An antibody Fv against a cyclic-phosphate processing Receiver domain-containing protein

The starting design was an antibody Fv that sat on its target, a cyclic-phosphate processing Receiver domain-containing protein, mainly through CDR-H3 and the region around CDR-L2. Nothing here was measured; all structures and outcomes are predictions.

Target sequence: MNGLFLDDERNPEDVTWLTYPSGVEWTVVRTFRAFTQALLEATSGFDLISFDHDLMDFEASGREMTGYTCFKWVEDRCLDGLMVLPECLVHSKNGVGGKNIACHYDNLRRHLHGA

Starting design: VH: QVQLVQSGAEVKKPGSSVKVSCKASGGLYSSYTIGWVRQAPGQGLEWVGSVDIDSGTANYARKFQGRVTITADKSSNIAYMELTSLRFEDTAVYYCARYARGEPYYEYDPRAGTLVVWGQGTTVTVSS VL: QSALTQPPSASGSPGQSVTISCTGTYNDVEGLNYVSWYQQHAGKVPKLMIFEVSQRPSGVPDRFSGSKSGNTASLTVSGLQAEDEADYYCSSYEKKSKTVVFGGGTKLTVL

The predicted pose of the binder on its target:
Amino acid sequence: MNGLFLDDERNPEDVTWLTYPSGVEWTVVRTFRAFTQALLEATSGFDLISFDHDLMDFEASGREMTGYTCFKWVEDRCLDGLMVLPECLVHSKNGVGGKNIACHYDNLRRHLHGA
Amino acid sequence: QVQLVQSGAEVKKPGSSVKVSCKASGGLYSSYTIGWVRQAPGQGLEWVGSVDIDSGTANYARKFQGRVTITADKSSNIAYMELTSLRFEDTAVYYCARYARGEPYYEYDPRAGTLVVWGQGTTVTVSS
Amino acid sequence: QSALTQPPSASGSPGQSVTISCTGTYNDVEGLNYVSWYQQHAGKVPKLMIFEVSQRPSGVPDRFSGSKSGNTASLTVSGLQAEDEADYYCSSYEKKSKTVVFGGGTKLTVL
Repeated sequence: MNGLFLDDERNPEDVTWLTYPSGVEWTVVRTFRAFTQALLEATSGFDLISFDHDLMDFEASGREMTGYTCFKWVEDRCLDGLMVLPECLVHSKNGVGGKNIACHYDNLRRHLHGA
Repeated sequence: QVQLVQSGAEVKKPGSSVKVSCKASGGLYSSYTIGWVRQAPGQGLEWVGSVDIDSGTANYARKFQGRVTITADKSSNIAYMELTSLRFEDTAVYYCARYARGEPYYEYDPRAGTLVVWGQGTTVTVSS
Repeated sequence: QSALTQPPSASGSPGQSVTISCTGTYNDVEGLNYVSWYQQHAGKVPKLMIFEVSQRPSGVPDRFSGSKSGNTASLTVSGLQAEDEADYYCSSYEKKSKTVVFGGGTKLTVL
């Protein structure tokens, strides 16, 4: 099972408040750019993505690139039929940002299943 | 499932104009661009231009500048392509297509000409 | 003003591999990072097969692959099947003018 772990500081073993499947081979990415590049370059794709929200990742304009921004990138490709939606988990301790990702994932999953 | 439904076939005389419509339906729209591509009988695909539905900003292939106007009505989700001063060689099937979703970030533009959903085509015949 | 050159035809036998080239002119290397490939069966609308050089939409078989070297993009169809007989078009994007150009198309025949 191939997993993608998005966090600007942590590694998967630092997440003690979630239970991940056993035997996941994690790829750790720490920015929006690294996140999208990993998904574009993966030959087998990823079965699982675990999102943090706060990445401390900023464009020159001052725009913050967050875990939500990363999820939106995945969502857009899934809605276009350009990728299959992986299982998504949220390990963020940011209550509002984490809930936004989780809610959008649930809505997208139901929409794609009902289609 | 997103669909693009185009207006019906048109028969036009040389020197006249045609306006083809393309209505998007059946999906979530947060941001999108509609492109127009034509194909003359027995010929290849030729990009005509595009419009960003939200901003109304259009881009045109150099060959069509001055004769084509591409517009959009955001409230109805309809894009239009109007081609004027029609010639016999404008006889073609005219497709609309929706570009890939997403907003620009860094040097990446997800609306960079990837045509993910195609309309059924509108046949325009220029005949005397 | 970029032009994309494709061979007008290509052919292969069932089970073989065929590669179709798409060559840009002069300094088109940056535009070739946005190369798409479309399949069009006779009388049908085009279908996206490859985008962003090498990415496959969901549902496109993995025997379709894309690559790029210099100013040439390539579509490779491996394990060729009868239904692969169609016209194939590449396209590229010119970022500064925000315009798209198609190649002239390649008719793929399965022998």

Binder residues carry HC or LC for heavy or light chain and are numbered sequentially along each chain; residues without a prefix belong to the target.

HC Y105 and HC Y106 lay against target F32, while HC R101 rested on D76, L79 and D80. Salt bridges joined HC R98 to D80, HC E107 to R33 and LC E52 to R77. HC V116, LC F51 and LC P57 gathered around L82 in a target loop.

The first design made the replacements LC G31->L and LC S58->P, and the model said they strengthened the interface. In CDR-L2, the serine had formed a backbone hydrogen bond with target G81. Proline, which has no amide hydrogen, instead lay against L82, M83 and V84, plausibly a good match for that hydrophobic stretch. LC position 31 had no steady contact before or after, and HC L28 gained one with H111. This became the running best.

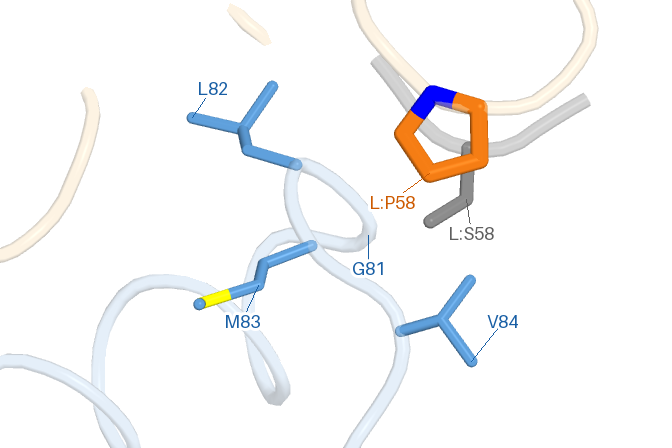
LC S58->P beside target G81, L82, M83 and V84, with the old side chain gray, the new one orange and target residues blue. Each close-up shows one of several predicted models, with close polar atoms joined by dashes; the description keeps to bonds found in a majority of the models.

Versus the running best, the design with HC R111->K and LC F51->Y was predicted to bind about equally well. Unlike the arginine, the lysine engaged the target, bridging to D80, though close to the positive R77. The framework tyrosine stayed on L82 and added a hydrogen bond to its backbone. HC Y106 lost R33 and E59, perhaps offsetting the gains. Neither replacement was kept.

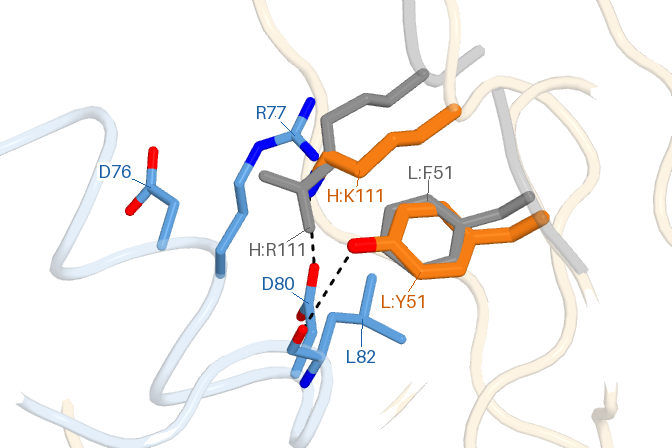
HC R111->K and LC F51->Y with target D76, R77, D80 and L82.

With HC Y105->L and LC F51->Y, predicted binding went down. The leucine gave up the aromatic contact with target F32, touching K72 and making a backbone hydrogen bond to R63 instead. LC Y51 behaved as in the previous design, so I suspected the lost CDR-H3 ring.

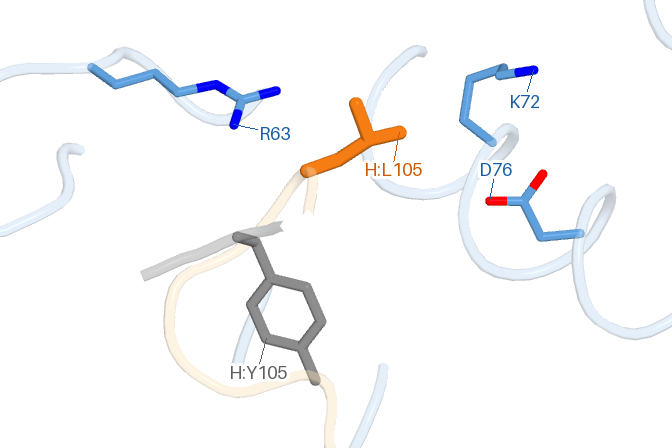
HC Y105->L with target R63, K72 and D76, the old binder laid onto the new pose.

HC P104->K with LC F51->W seemed to diminish modelled affinity. The proline's backbone hydrogen bond to target R63 disappeared, and the like-charged lysine only grazed that residue. The tryptophan reached R77 as well as L82, but HC Y105 came off F32. Either the added charge or the larger ring could have been responsible.

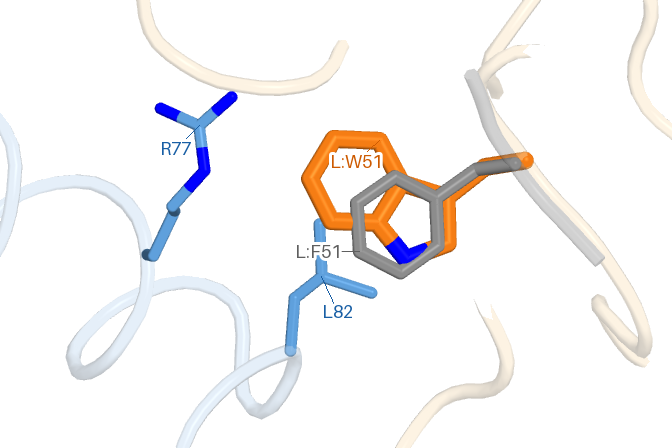
LC F51->W with target R77 and L82.

My read on HC R98->S with HC P104->Y was no real difference in predicted affinity. The serine lost the salt bridge to target D80, and the tyrosine traded the R63 backbone bond for contact with T69. Either that bridge was dispensable or the new ring compensated. The running best stood.

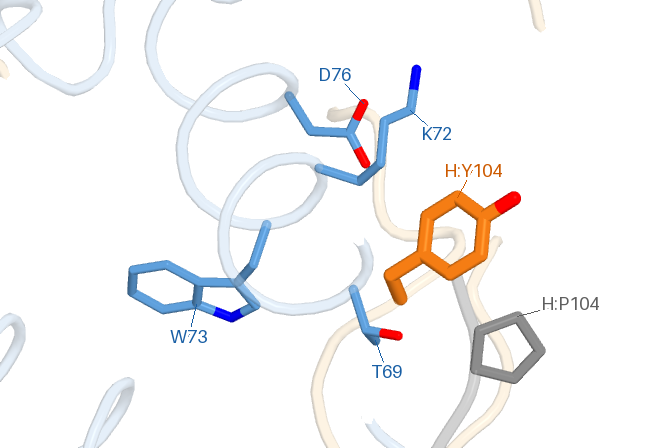
HC P104->Y with target T69, K72, W73 and D76, the old binder laid onto the new pose.

The model said HC P104->D with LC Q55->G strengthened the interface. Both weakened their own contacts: the aspartate only brushed target R63, and the glycine hardly reached L40. However, LC F51 now met L40 and HC Y105 met T69. Removing the glutamine may have made room, and an acid may suit the neighbourhood of R63, but neither effect was isolated. Both were carried into the running best.

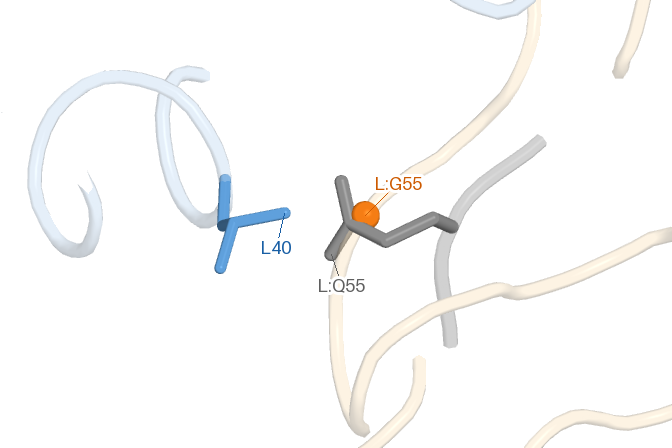
LC Q55->G with target L40.

Versus that running best, the design with HC D104->G and LC P58->S was predicted to be the weaker binder. The serine recovered its backbone bond to target G81 but surrendered L82, M83 and V84. The glycine made no steady contact, and HC Y105 left T69. The result fitted a preference for covering the hydrophobic loop, though losing the aspartate may also have mattered.

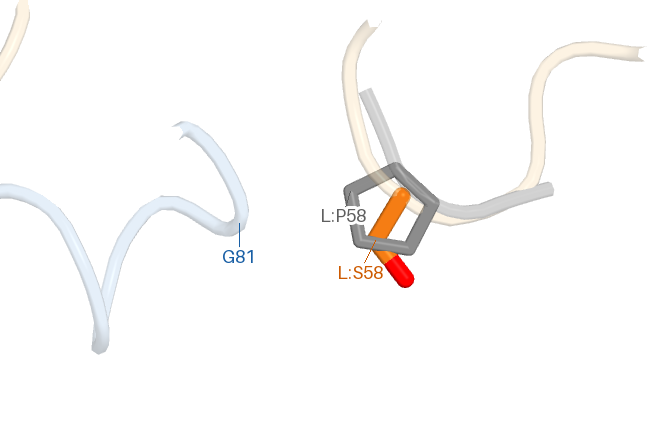
LC P58->S with target G81, the old binder laid onto the new pose.

With HC Y108->R and LC E52->R, computed binding fell sharply. The glutamate had touched target L40 and paired with R77; the arginine did neither, and the pose shifted. HC position 108 had no steady contact in either design. Reversing a charge that faced a target arginine seemed the likeliest cause.

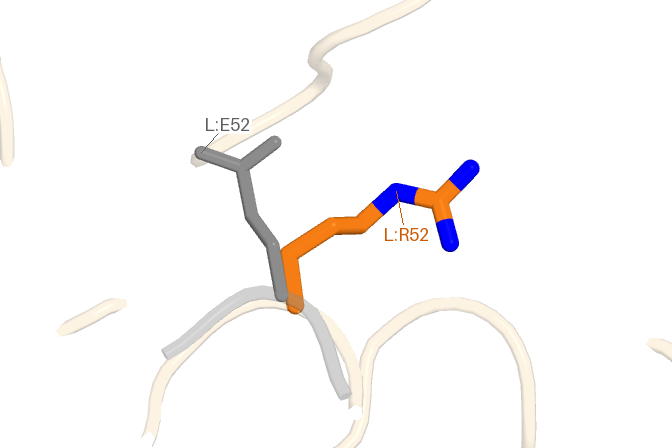
LC E52->R, the old binder laid onto the new pose, with no target residue close enough to draw.

HC R111->Q with LC F51->I seemed to diminish predicted affinity. The glutamine turned a like-charge approach to target R77 into a hydrogen bond, which looked favorable. But where phenylalanine had spanned L40, R77 and L82, isoleucine reached only L82, and LC E52 lost its bridge to R77. Those losses probably outweighed the gain.

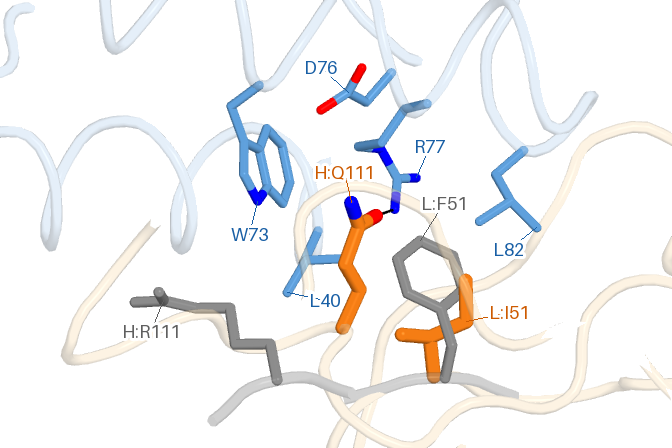
HC R111->Q and LC F51->I with target L40, W73, D76, R77 and L82, the old binder laid onto the new pose.

My read on HC P110->S with LC S97->T was a gain in predicted affinity. Their own contacts hardly explained it: the new serine just skimmed target W73 and R77, and the CDR-L3 position stayed out of the interface. Removing the proline may have let CDR-H3 settle, since HC R101 and HC Y106 gained backbone hydrogen bonds to R77 and E59 respectively, and the like-charge approaches to those residues disappeared. This became the running best.

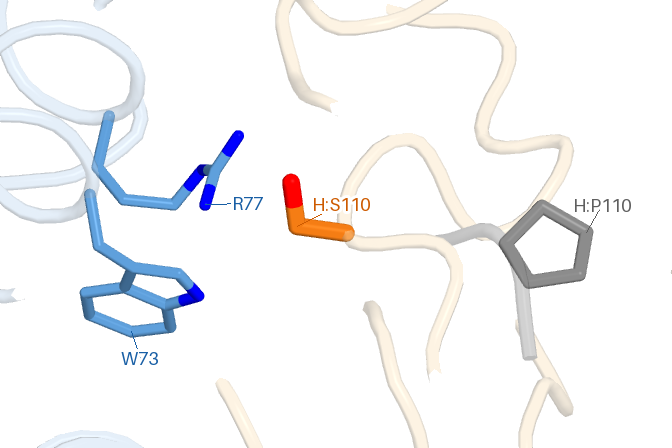
HC P110->S with target W73 and R77, the old binder laid onto the new pose.

The model said LC F51->V with LC S54->M greatly weakened the interface. Valine kept target L82 but lost L40 and R77. Methionine, lacking the serine's hydroxyl, gave up a hydrogen bond to the L40 backbone for glancing contacts. The pose shifted, perhaps because both holds on L40 went together.

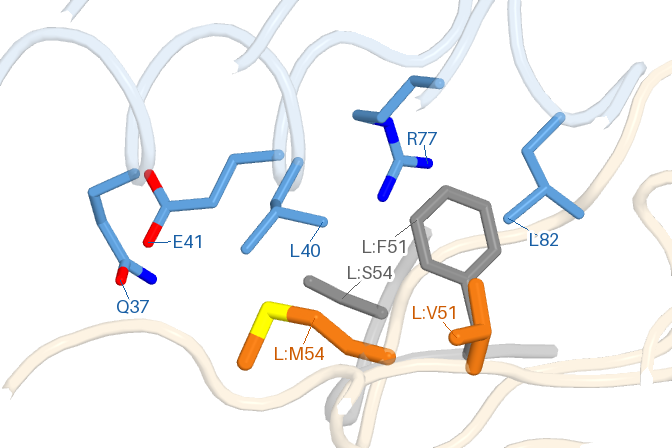
LC F51->V and LC S54->M with target Q37, L40, E41, R77 and L82.

Versus the running best, the design with HC Y29->L and HC S110->E was expected to bind more weakly. The CDR-H1 tyrosine had rested on target L79 and H111, and leucine held neither. The glutamate gained a salt bridge to R33, but CDR-H3 lost its backbone bonds to R77 and E59, and HC Y105 left F32. The new charge pair apparently could not cover those costs.

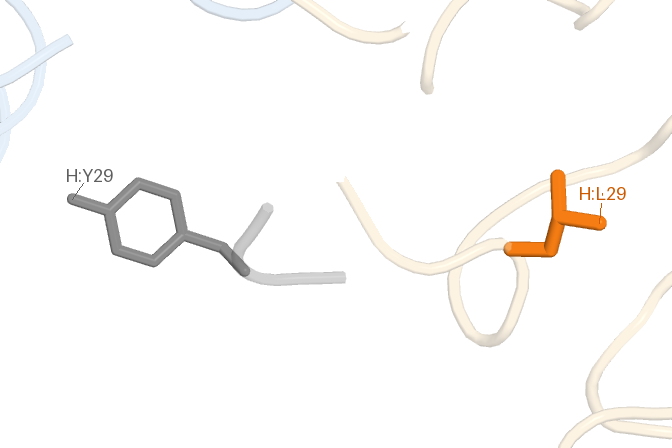
HC Y29->L, the old binder laid onto the new pose, with no target residue close enough to draw.

With HC R101->N and LC P58->E, predicted binding stayed about level. Asparagine preserved the backbone bonds to target R77 and D80 and exchanged the D80 salt bridge for a hydrogen bond. Glutamate left L82 but still covered M83 and V84 and restored the G81 backbone bond. Each seemed to do enough of its predecessor's job, but neither was kept.

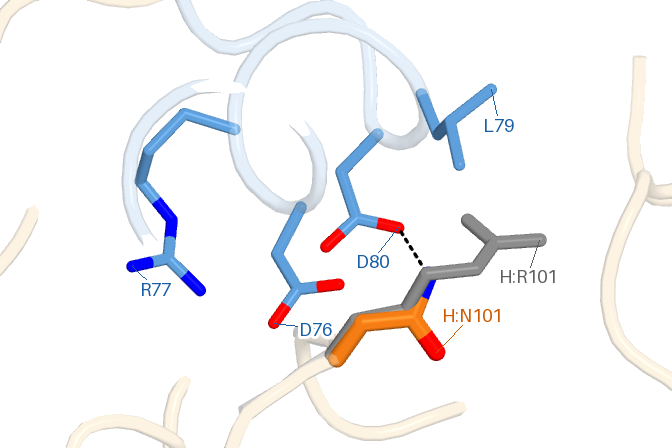
HC R101->N with target D76, R77, L79 and D80.

My read on HC Y29->H with LC F51->I was a large loss of predicted affinity. Histidine did not hold target L79 or H111, isoleucine retained only a faint contact with L82, and the pose shifted. Shrinking a hydrophobic anchor on each chain at once probably left too little support.

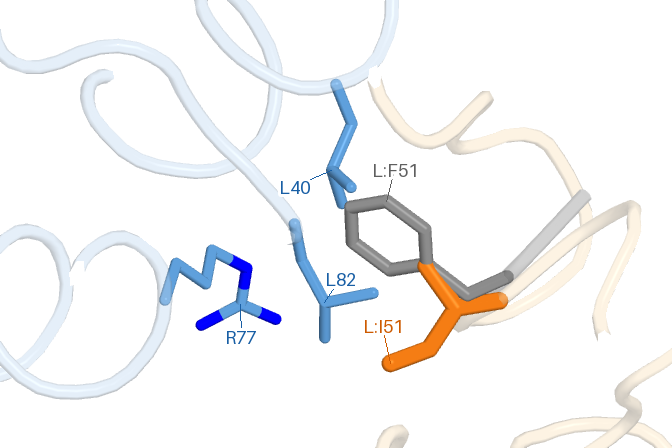
LC F51->I with target L40, R77 and L82.

The best design overall carried HC P104->D, HC P110->S, LC G31->L, LC Q55->G, LC S58->P and LC S97->T. It was predicted to bind far better than the start, with a confidently modelled interface.

Final design: VH: QVQLVQSGAEVKKPGSSVKVSCKASGGLYSSYTIGWVRQAPGQGLEWVGSVDIDSGTANYARKFQGRVTITADKSSNIAYMELTSLRFEDTAVYYCARYARGEDYYEYDSRAGTLVVWGQGTTVTVSS VL: QSALTQPPSASGSPGQSVTISCTGTYNDVELLNYVSWYQQHAGKVPKLMIFEVSGRPPGVPDRFSGSKSGNTASLTVSGLQAEDEADYYCSSYEKKTKTVVFGGGTKLTVL

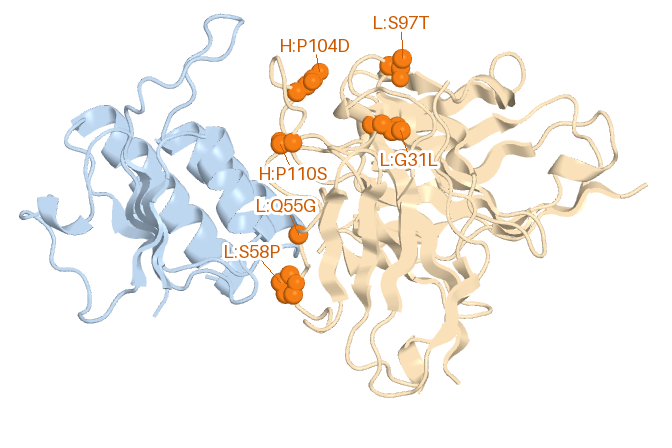
The whole final complex, target pale blue and binder pale orange, with side chains that differ from the start as orange spheres.

Since replacements came in pairs, the preferences at single positions remain inferences. On the light chain, the predictions favored phenylalanine at LC 51 spanning target L40, R77 and L82, with tyrosine possibly tolerated, and proline at LC 58 covering L82 to V84. Between them, they favored an acid at LC 52 to meet a target arginine (R33 in the final design), a hydrogen-bonding serine at LC 54 and glycine at LC 55. On the heavy chain, they favored tyrosines at HC 29 against L79 and H111 and at HC 105 against F32, backbone bonds from HC 101 to R77 and D80, aspartate at HC 104 and serine at HC 110. They argued against aliphatic side chains at LC 51, a positive charge at LC 52, and giving up those aromatic contacts, even where a new polar bond formed elsewhere.